Side-chain preferences of a nanobody modelled against ribonuclease VapC9

The target, the archaeal ribonuclease VapC9, has the sequence: MKVLLDTNILMAPEQLGLDVFSELERLGYLEWLVPQPVIEELSWLSEHSKKGRDRRAARVGLGLAARCARIPGYGEADDILETLAVDLGAAVLTSDRELKKRLSRRGITVIYPRQSRYLEIAMQKEY

The starting binder, a nanobody of 118 residues, has the sequence: QVKLEESGGGLVQAGGSLRLSCAASGSTDSIVLIGWFRQAPGKEREFVADINTVNDKTYYADSVKGRFTIYRDNYKNTVYLQMNSLKPEDTAVYYCNAFSISPVPNYWGQGTQVTVSS

Folding the sequences together gives this model.
Amino acid sequence: MKVLLDTNILMAPEQLGLDVFSELERLGYLEWLVPQPVIEELSWLSEHSKKGRDRRAARVGLGLAARCARIPGYGEADDILETLAVDLGAAVLTSDRELKKRLSRRGITVIYPRQSRYLEIAMQKEY
Amino acid sequence: QVKLEESGGGLVQAGGSLRLSCAASGSTDSIVLIGWFRQAPGKEREFVADINTVNDKTYYADSVKGRFTIYRDNYKNTVYLQMNSLKPEDTAVYYCNAFSISPVPNYWGQGTQVTVSS
């Protein structure tokens, strides 16, 4: 199964100790996709973030992204994640509550971190 | 799993040089970032330098820029820290650190002592 990863999720292994990729494997997501704008944001943060810890988290994120499939994309990150999820039939892994709601309303499968320890698939709202 | 073994520490006079080595073994092809931290007595562990294993891009703490150089050998299982123009404030235990994609945690070596005398 395919999953799109964002900047915050790729920084989370260093910032939070969250074992993102082992959890994705446990959930059956083996095709890890990273939009190009996410890679560009990580590159910028690795050099310009004010906190040294966040610069290192961005460097870790770039290393992890290099083990993922890079997907072309342009524009705002949230819009790109939504568009790519529909186009590729992919889930989205995000910690952003508003993005989670937006994607769930589109019928997109959302994965989210729980208790900074594991990943959970969001239940879609039944009508 | 990954195991890290440091070497090359020792006692050196100010202005001198040392080269630290970190040999990685085990699941080394999963390493995405490898480098060095240091900890002086009574201080927090601090970042020194790291290198991205895919593109070999290097990063340095401001306190060591221009004096320290991180690089890998052609076989990509050993990382080196060349330390030049050493100062007493560089005195610390130096730890090799690797970040691996699977499993995700940080791996640490046991550390090697560097002592810079006046």

The site is largely helical. Target Arg56 and Arg59 form salt bridges with binder Asp50, while target Val60, Gly63 and Leu64 offer a nonpolar surface to CDR1 and CDR3. CDR3 also reaches target Pro13, Glu14, Asp19 and Phe21. Residues are numbered sequentially along each chain, not by an antibody scheme.

All structures and effects on binding described here are computed predictions, not laboratory measurements. Each variant is built on and compared with the baseline, the best design up to that point.

The V104D variant is predicted to keep roughly the binding strength of the starting baseline. Binder Val104, in CDR3, rests against target Asp19, whereas the aspartate finds no steady partner, and binder Phe99 loses contact with target Leu64. These contacts appear to matter little here, and the edit is not retained.

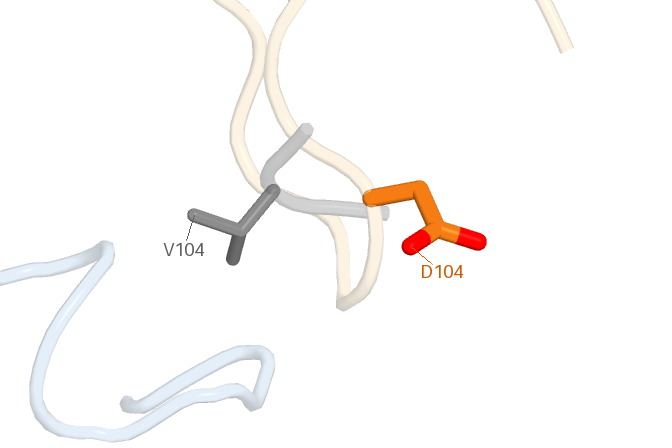
V104D, with the old binder laid onto the new pose; close-ups show the old side chain in gray, the new in orange and target residues in blue, though none is near enough to draw here. These views use one predicted model apiece and draw its polar contacts as dashes; only those that persist from model to model count as bonds in the text.

When L33K is introduced, the modelled complex is far weaker. Binder Leu33, in CDR1, lies against target Arg59 and Val60, and with lysine there the binder cannot be placed reliably. A positive charge probably suits neither the neighbouring arginine nor the nonpolar valine.

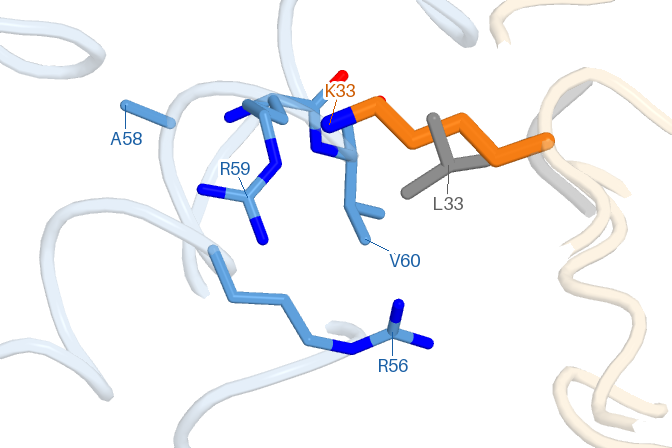
L33K laid onto the earlier design's pose, with target Arg56, Ala58, Arg59 and Val60.

The binder carrying S30G and L33Q is predicted to underperform the baseline by a wide margin. Binder Ser30 only grazes target Arg67, and the variant has no dependable pose. A second polar replacement for Leu33 suggests a need for hydrophobic packing, but glycine may also loosen CDR1, and the two effects cannot be separated.

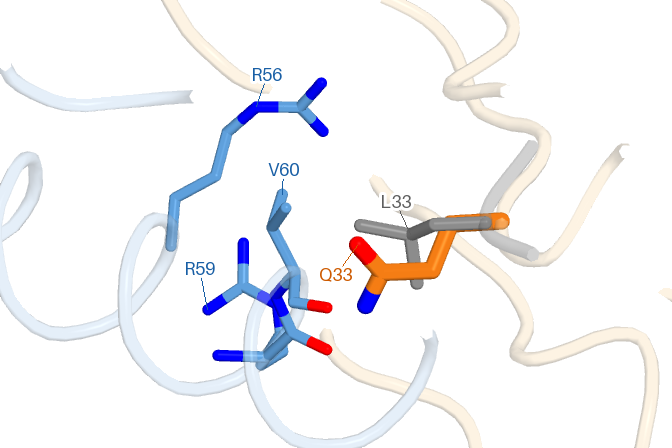
L33Q laid onto the earlier design's pose, with target Arg56, Val60 and Arg59.

Applied to this binder, V32L is predicted to be strongly detrimental to binding. Binder Val32, also in CDR1, fits against target Gly63, Leu64 and Arg67, while the leucine variant's placement is uncertain. Glycine lets a partner approach the helix closely, so there may be no room for a longer side chain, even a hydrophobic one.

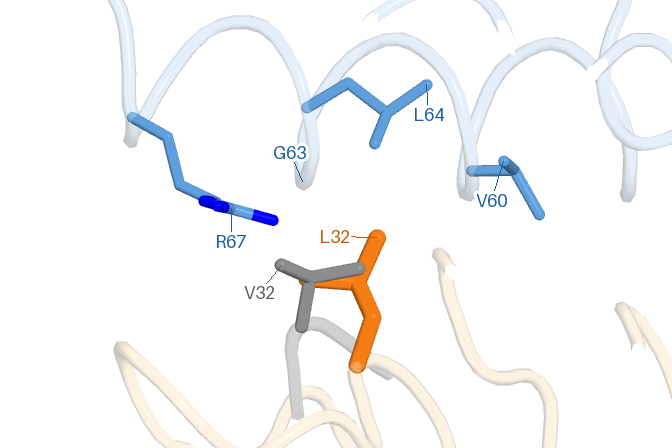
V32L beside target Val60, Gly63, Leu64 and Arg67.

Judged against the baseline, the Y59D variant's computed hold on the target is far looser. Binder Tyr59, in CDR2, lies along target Arg59, and no trustworthy arrangement emerges without it. Although aspartate could in principle pair with arginine, it is probably too short to replace the broad surface of the ring.

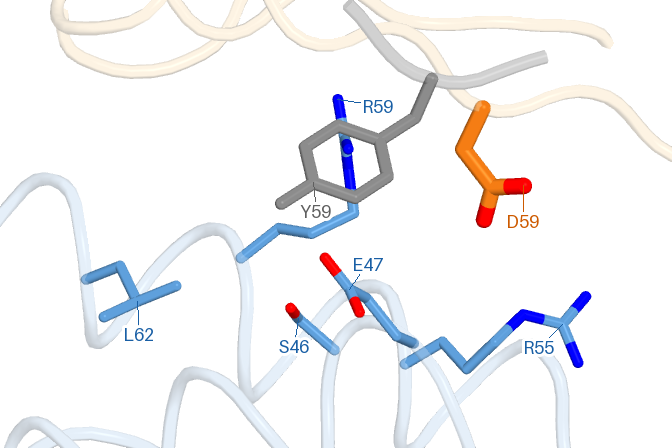
Binder edit Y59D near target Glu47, Arg55, Arg59 and Leu62.

The predicted interaction of the D50N variant loses much strength against the baseline. Binder Asp50, in CDR2, bridges target Arg56 and Arg59; with asparagine, the binding mode is unresolved. Because the edit preserves size while removing charge, the charge is the likely requirement.

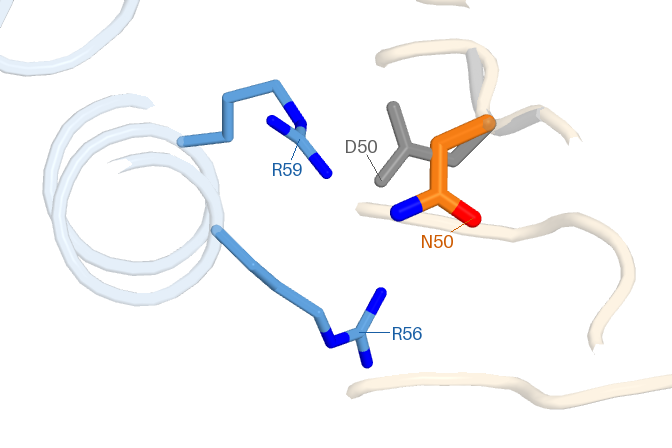
D50N laid onto the earlier design's pose, with target Arg56 and Arg59.

When D29S and N106D are introduced together, the complex is expected to be weaker. In the baseline, binder Asp29 makes a backbone hydrogen bond to target Arg67, and binder Asn106, in CDR3, hydrogen-bonds to target Glu14 and Arg56. The variant's geometry is too uncertain to show which edit is responsible, and the starting design remains the baseline.

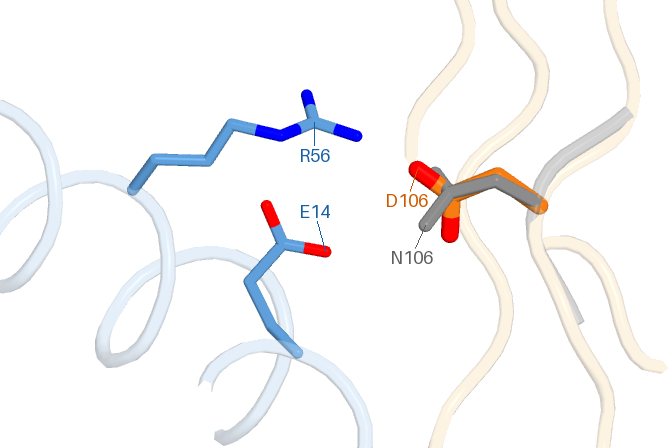
N106D laid onto the earlier design's pose, with target Glu14 and Arg56.

The binder carrying D29F outperforms the baseline in predicted binding. This CDR1 position makes the same backbone hydrogen bond to target Arg67 before and after, so the contacts do not explain the gain. D29F is carried forward.

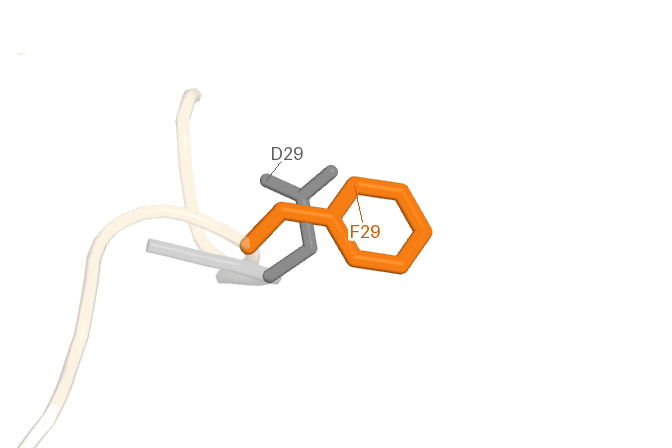
D29F, with no target residue close enough to be drawn.

Applied to this new baseline, V104D is predicted to be highly detrimental to binding. Binder Val104 now only brushes target Asp19, and aspartate again makes no lasting contact, but this time a hydrogen bond from binder Ser102 to target Ser22 is lost. The cost may therefore come from a disturbance of the surrounding loop. Valine stays.

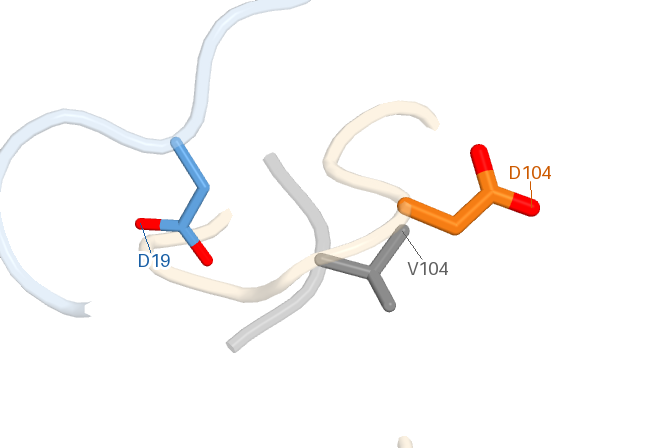
V104D beside target Asp19.

Judged against the baseline, the variant with F29Y and I101Q has a far looser modelled hold. Binder Tyr29 keeps the backbone bond to target Arg67. In CDR3, binder Ile101 nestles among target Phe21, Trp32, Leu64 and Arg67, whereas glutamine loses the aromatic partners, and binder Asp50 also loses its salt bridge to target Arg56. A polar amide in this hydrophobic patch is a plausible cause, though neither edit is isolated. Both are dropped.

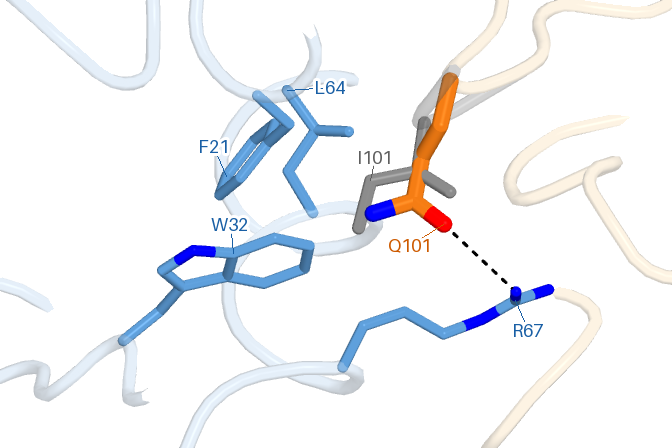
I101Q with target Phe21, Trp32, Leu64 and Arg67.

The interaction made by the N52L variant is predicted to gain strength over the baseline. Binder Asn52, in CDR2, skims target Leu62 and Gly63; leucine keeps these light contacts and just reaches target Arg59. A nonpolar side chain may better suit the neighbourhood of Leu62, although the contacts change little. N52L joins D29F in the baseline.

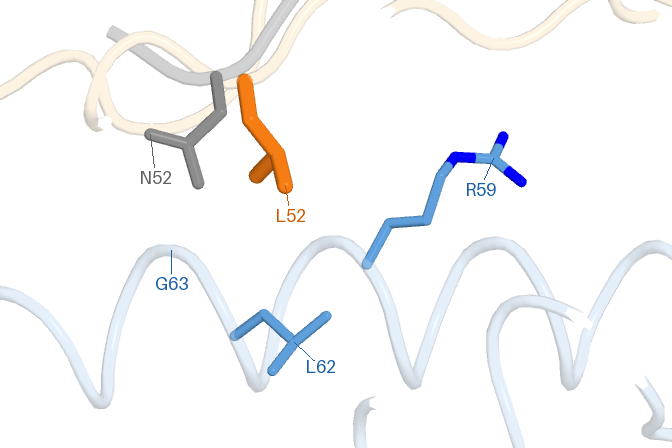
N52L with target Arg59, Leu62 and Gly63.

When V104D and P105R are introduced together, the computed complex is far tighter. Where valine had only marginal contact with target Asp19, binder Asp104 settles against target Pro13, Asp19 and Phe21. It makes a backbone hydrogen bond to Asp19 and hydrogen-bonds to the backbone of target Val20 and Phe21. These residues begin a helix, where exposed amide groups can welcome a carboxylate, perhaps offsetting the like charge of Asp19.

Binder Pro105 lightly touches target Pro13 and Gly17, while arginine has no steady partner. Elsewhere, binder Val32 parts from target Leu64, and binder Ser102 loses its bond to target Ser22. Since V104D alone gave no gain on earlier baselines, removing proline may free the loop to position the aspartate, but P105R is not tested alone. Both edits are carried forward.

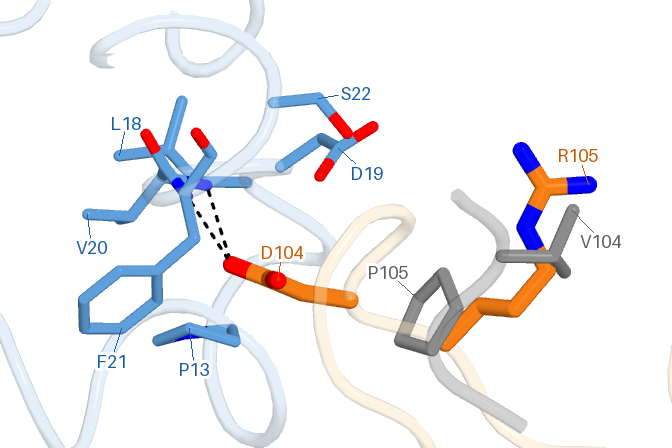
V104D and P105R, with the old binder laid onto the new pose, beside target Pro13 and Leu18 to Ser22.

The binder carrying N106D roughly matches the baseline in predicted binding. Asparagine's hydrogen bonds to target Glu14 and Arg56 give way to a salt bridge with Arg56 and a like charge near Glu14, while binder Asp50 loses its own bridge to Arg56. Gains and losses seem to cancel, and Asn106 stays.

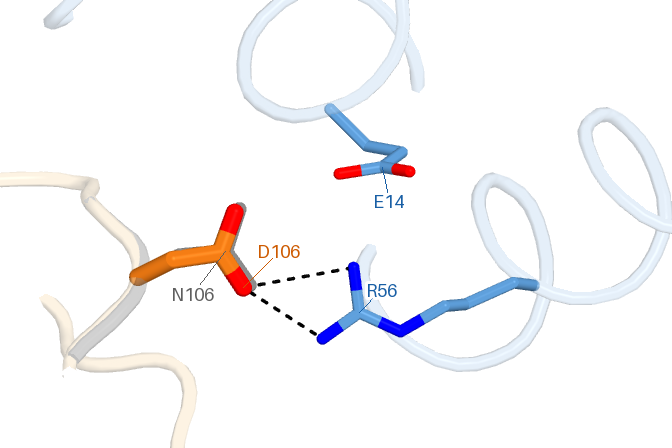
N106D with target Glu14 and Arg56.

Applied to the same baseline, D104N is predicted to be detrimental to binding. Asparagine keeps the contacts with target Pro13, Asp19 and Val20 but loses both the packing and the hydrogen bond with target Phe21, and binder Phe99 parts from target Glu14. In this loop, a carboxylate at the start of the helix is apparently worth more than relief from repulsion by Asp19.

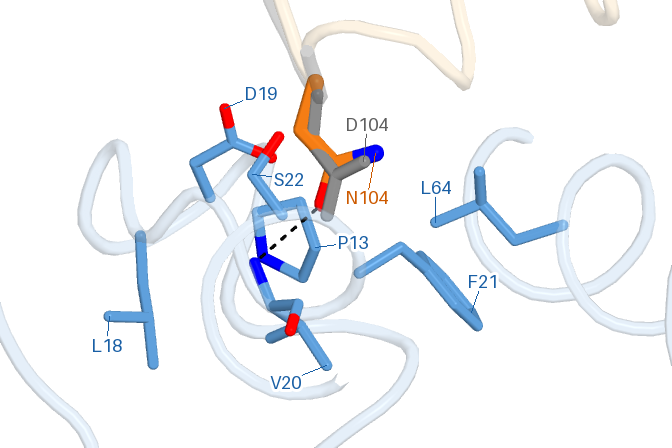
D104N with target Pro13, Leu18 to Ser22, and Leu64.

Judged against the baseline, the P103S variant's predicted hold is looser. Binder Pro103, in CDR3, makes only glancing contact with target Asp19 and Ser22, and serine keeps just the former. Binder Asp104 gains packing with target Val20 and a bond to the backbone of target Ser22, but loses target Pro13 and its backbone bond to Asp19. Binder Phe99 exchanges target Glu14 for Leu64. This proline may serve mainly to shape the loop, and it is retained.

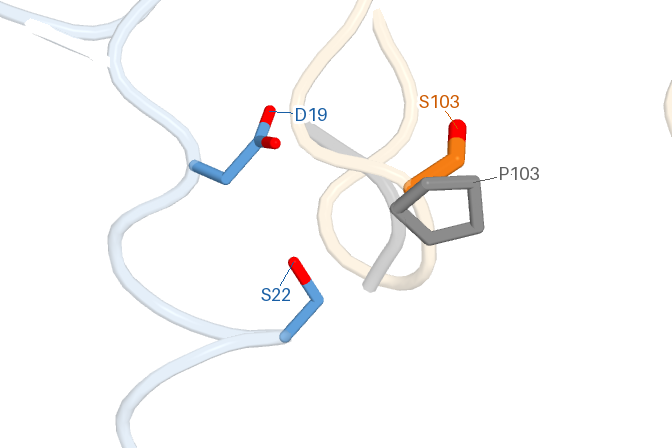
P103S with target Asp19 and Ser22.

The best design overall carries D29F, N52L, V104D and P105R. It is predicted to bind far better than the starting nanobody, and its interface is modelled with confidence.

Its sequence is: QVKLEESGGGLVQAGGSLRLSCAASGSTFSIVLIGWFRQAPGKEREFVADILTVNDKTYYADSVKGRFTIYRDNYKNTVYLQMNSLKPEDTAVYYCNAFSISPDRNYWGQGTQVTVSS

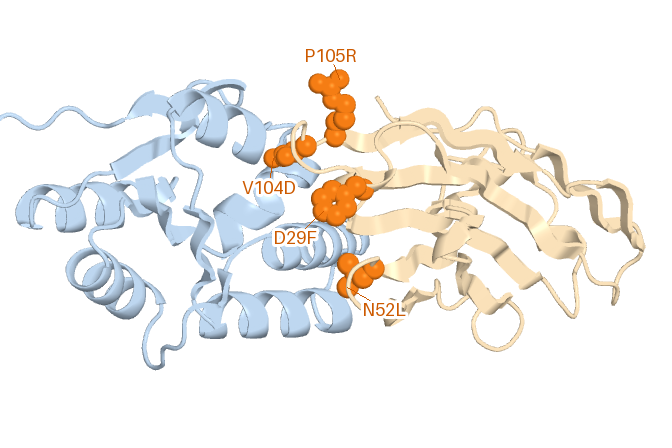
The whole final complex, with the target in pale blue, the binder in pale orange and the side chains that differ from the start as orange spheres.

Against VapC9, the predictions favor a binder that meets target Arg56 and Arg59 with a negative charge at position 50, flanked by hydrophobic Leu33 and aromatic Tyr59. Along the rest of that helix, they favor a compact valine at binder position 32, leucine at 52 against target Leu62 and, less certainly, a hydrophobic residue at 101. Phenylalanine is preferred to aspartate at 29, for no evident structural reason, while 106 accepts asparagine or aspartate. Binder Asp104 is favored against the backbone of target Val20 and Phe21 when accompanied by Arg105, with Pro103 kept. The changes to avoid are polar residues at 33 and probably 101, extra length at 32, loss of charge at 50, aspartate in place of the ring at 59, and aspartate at 104 while proline remains at 105.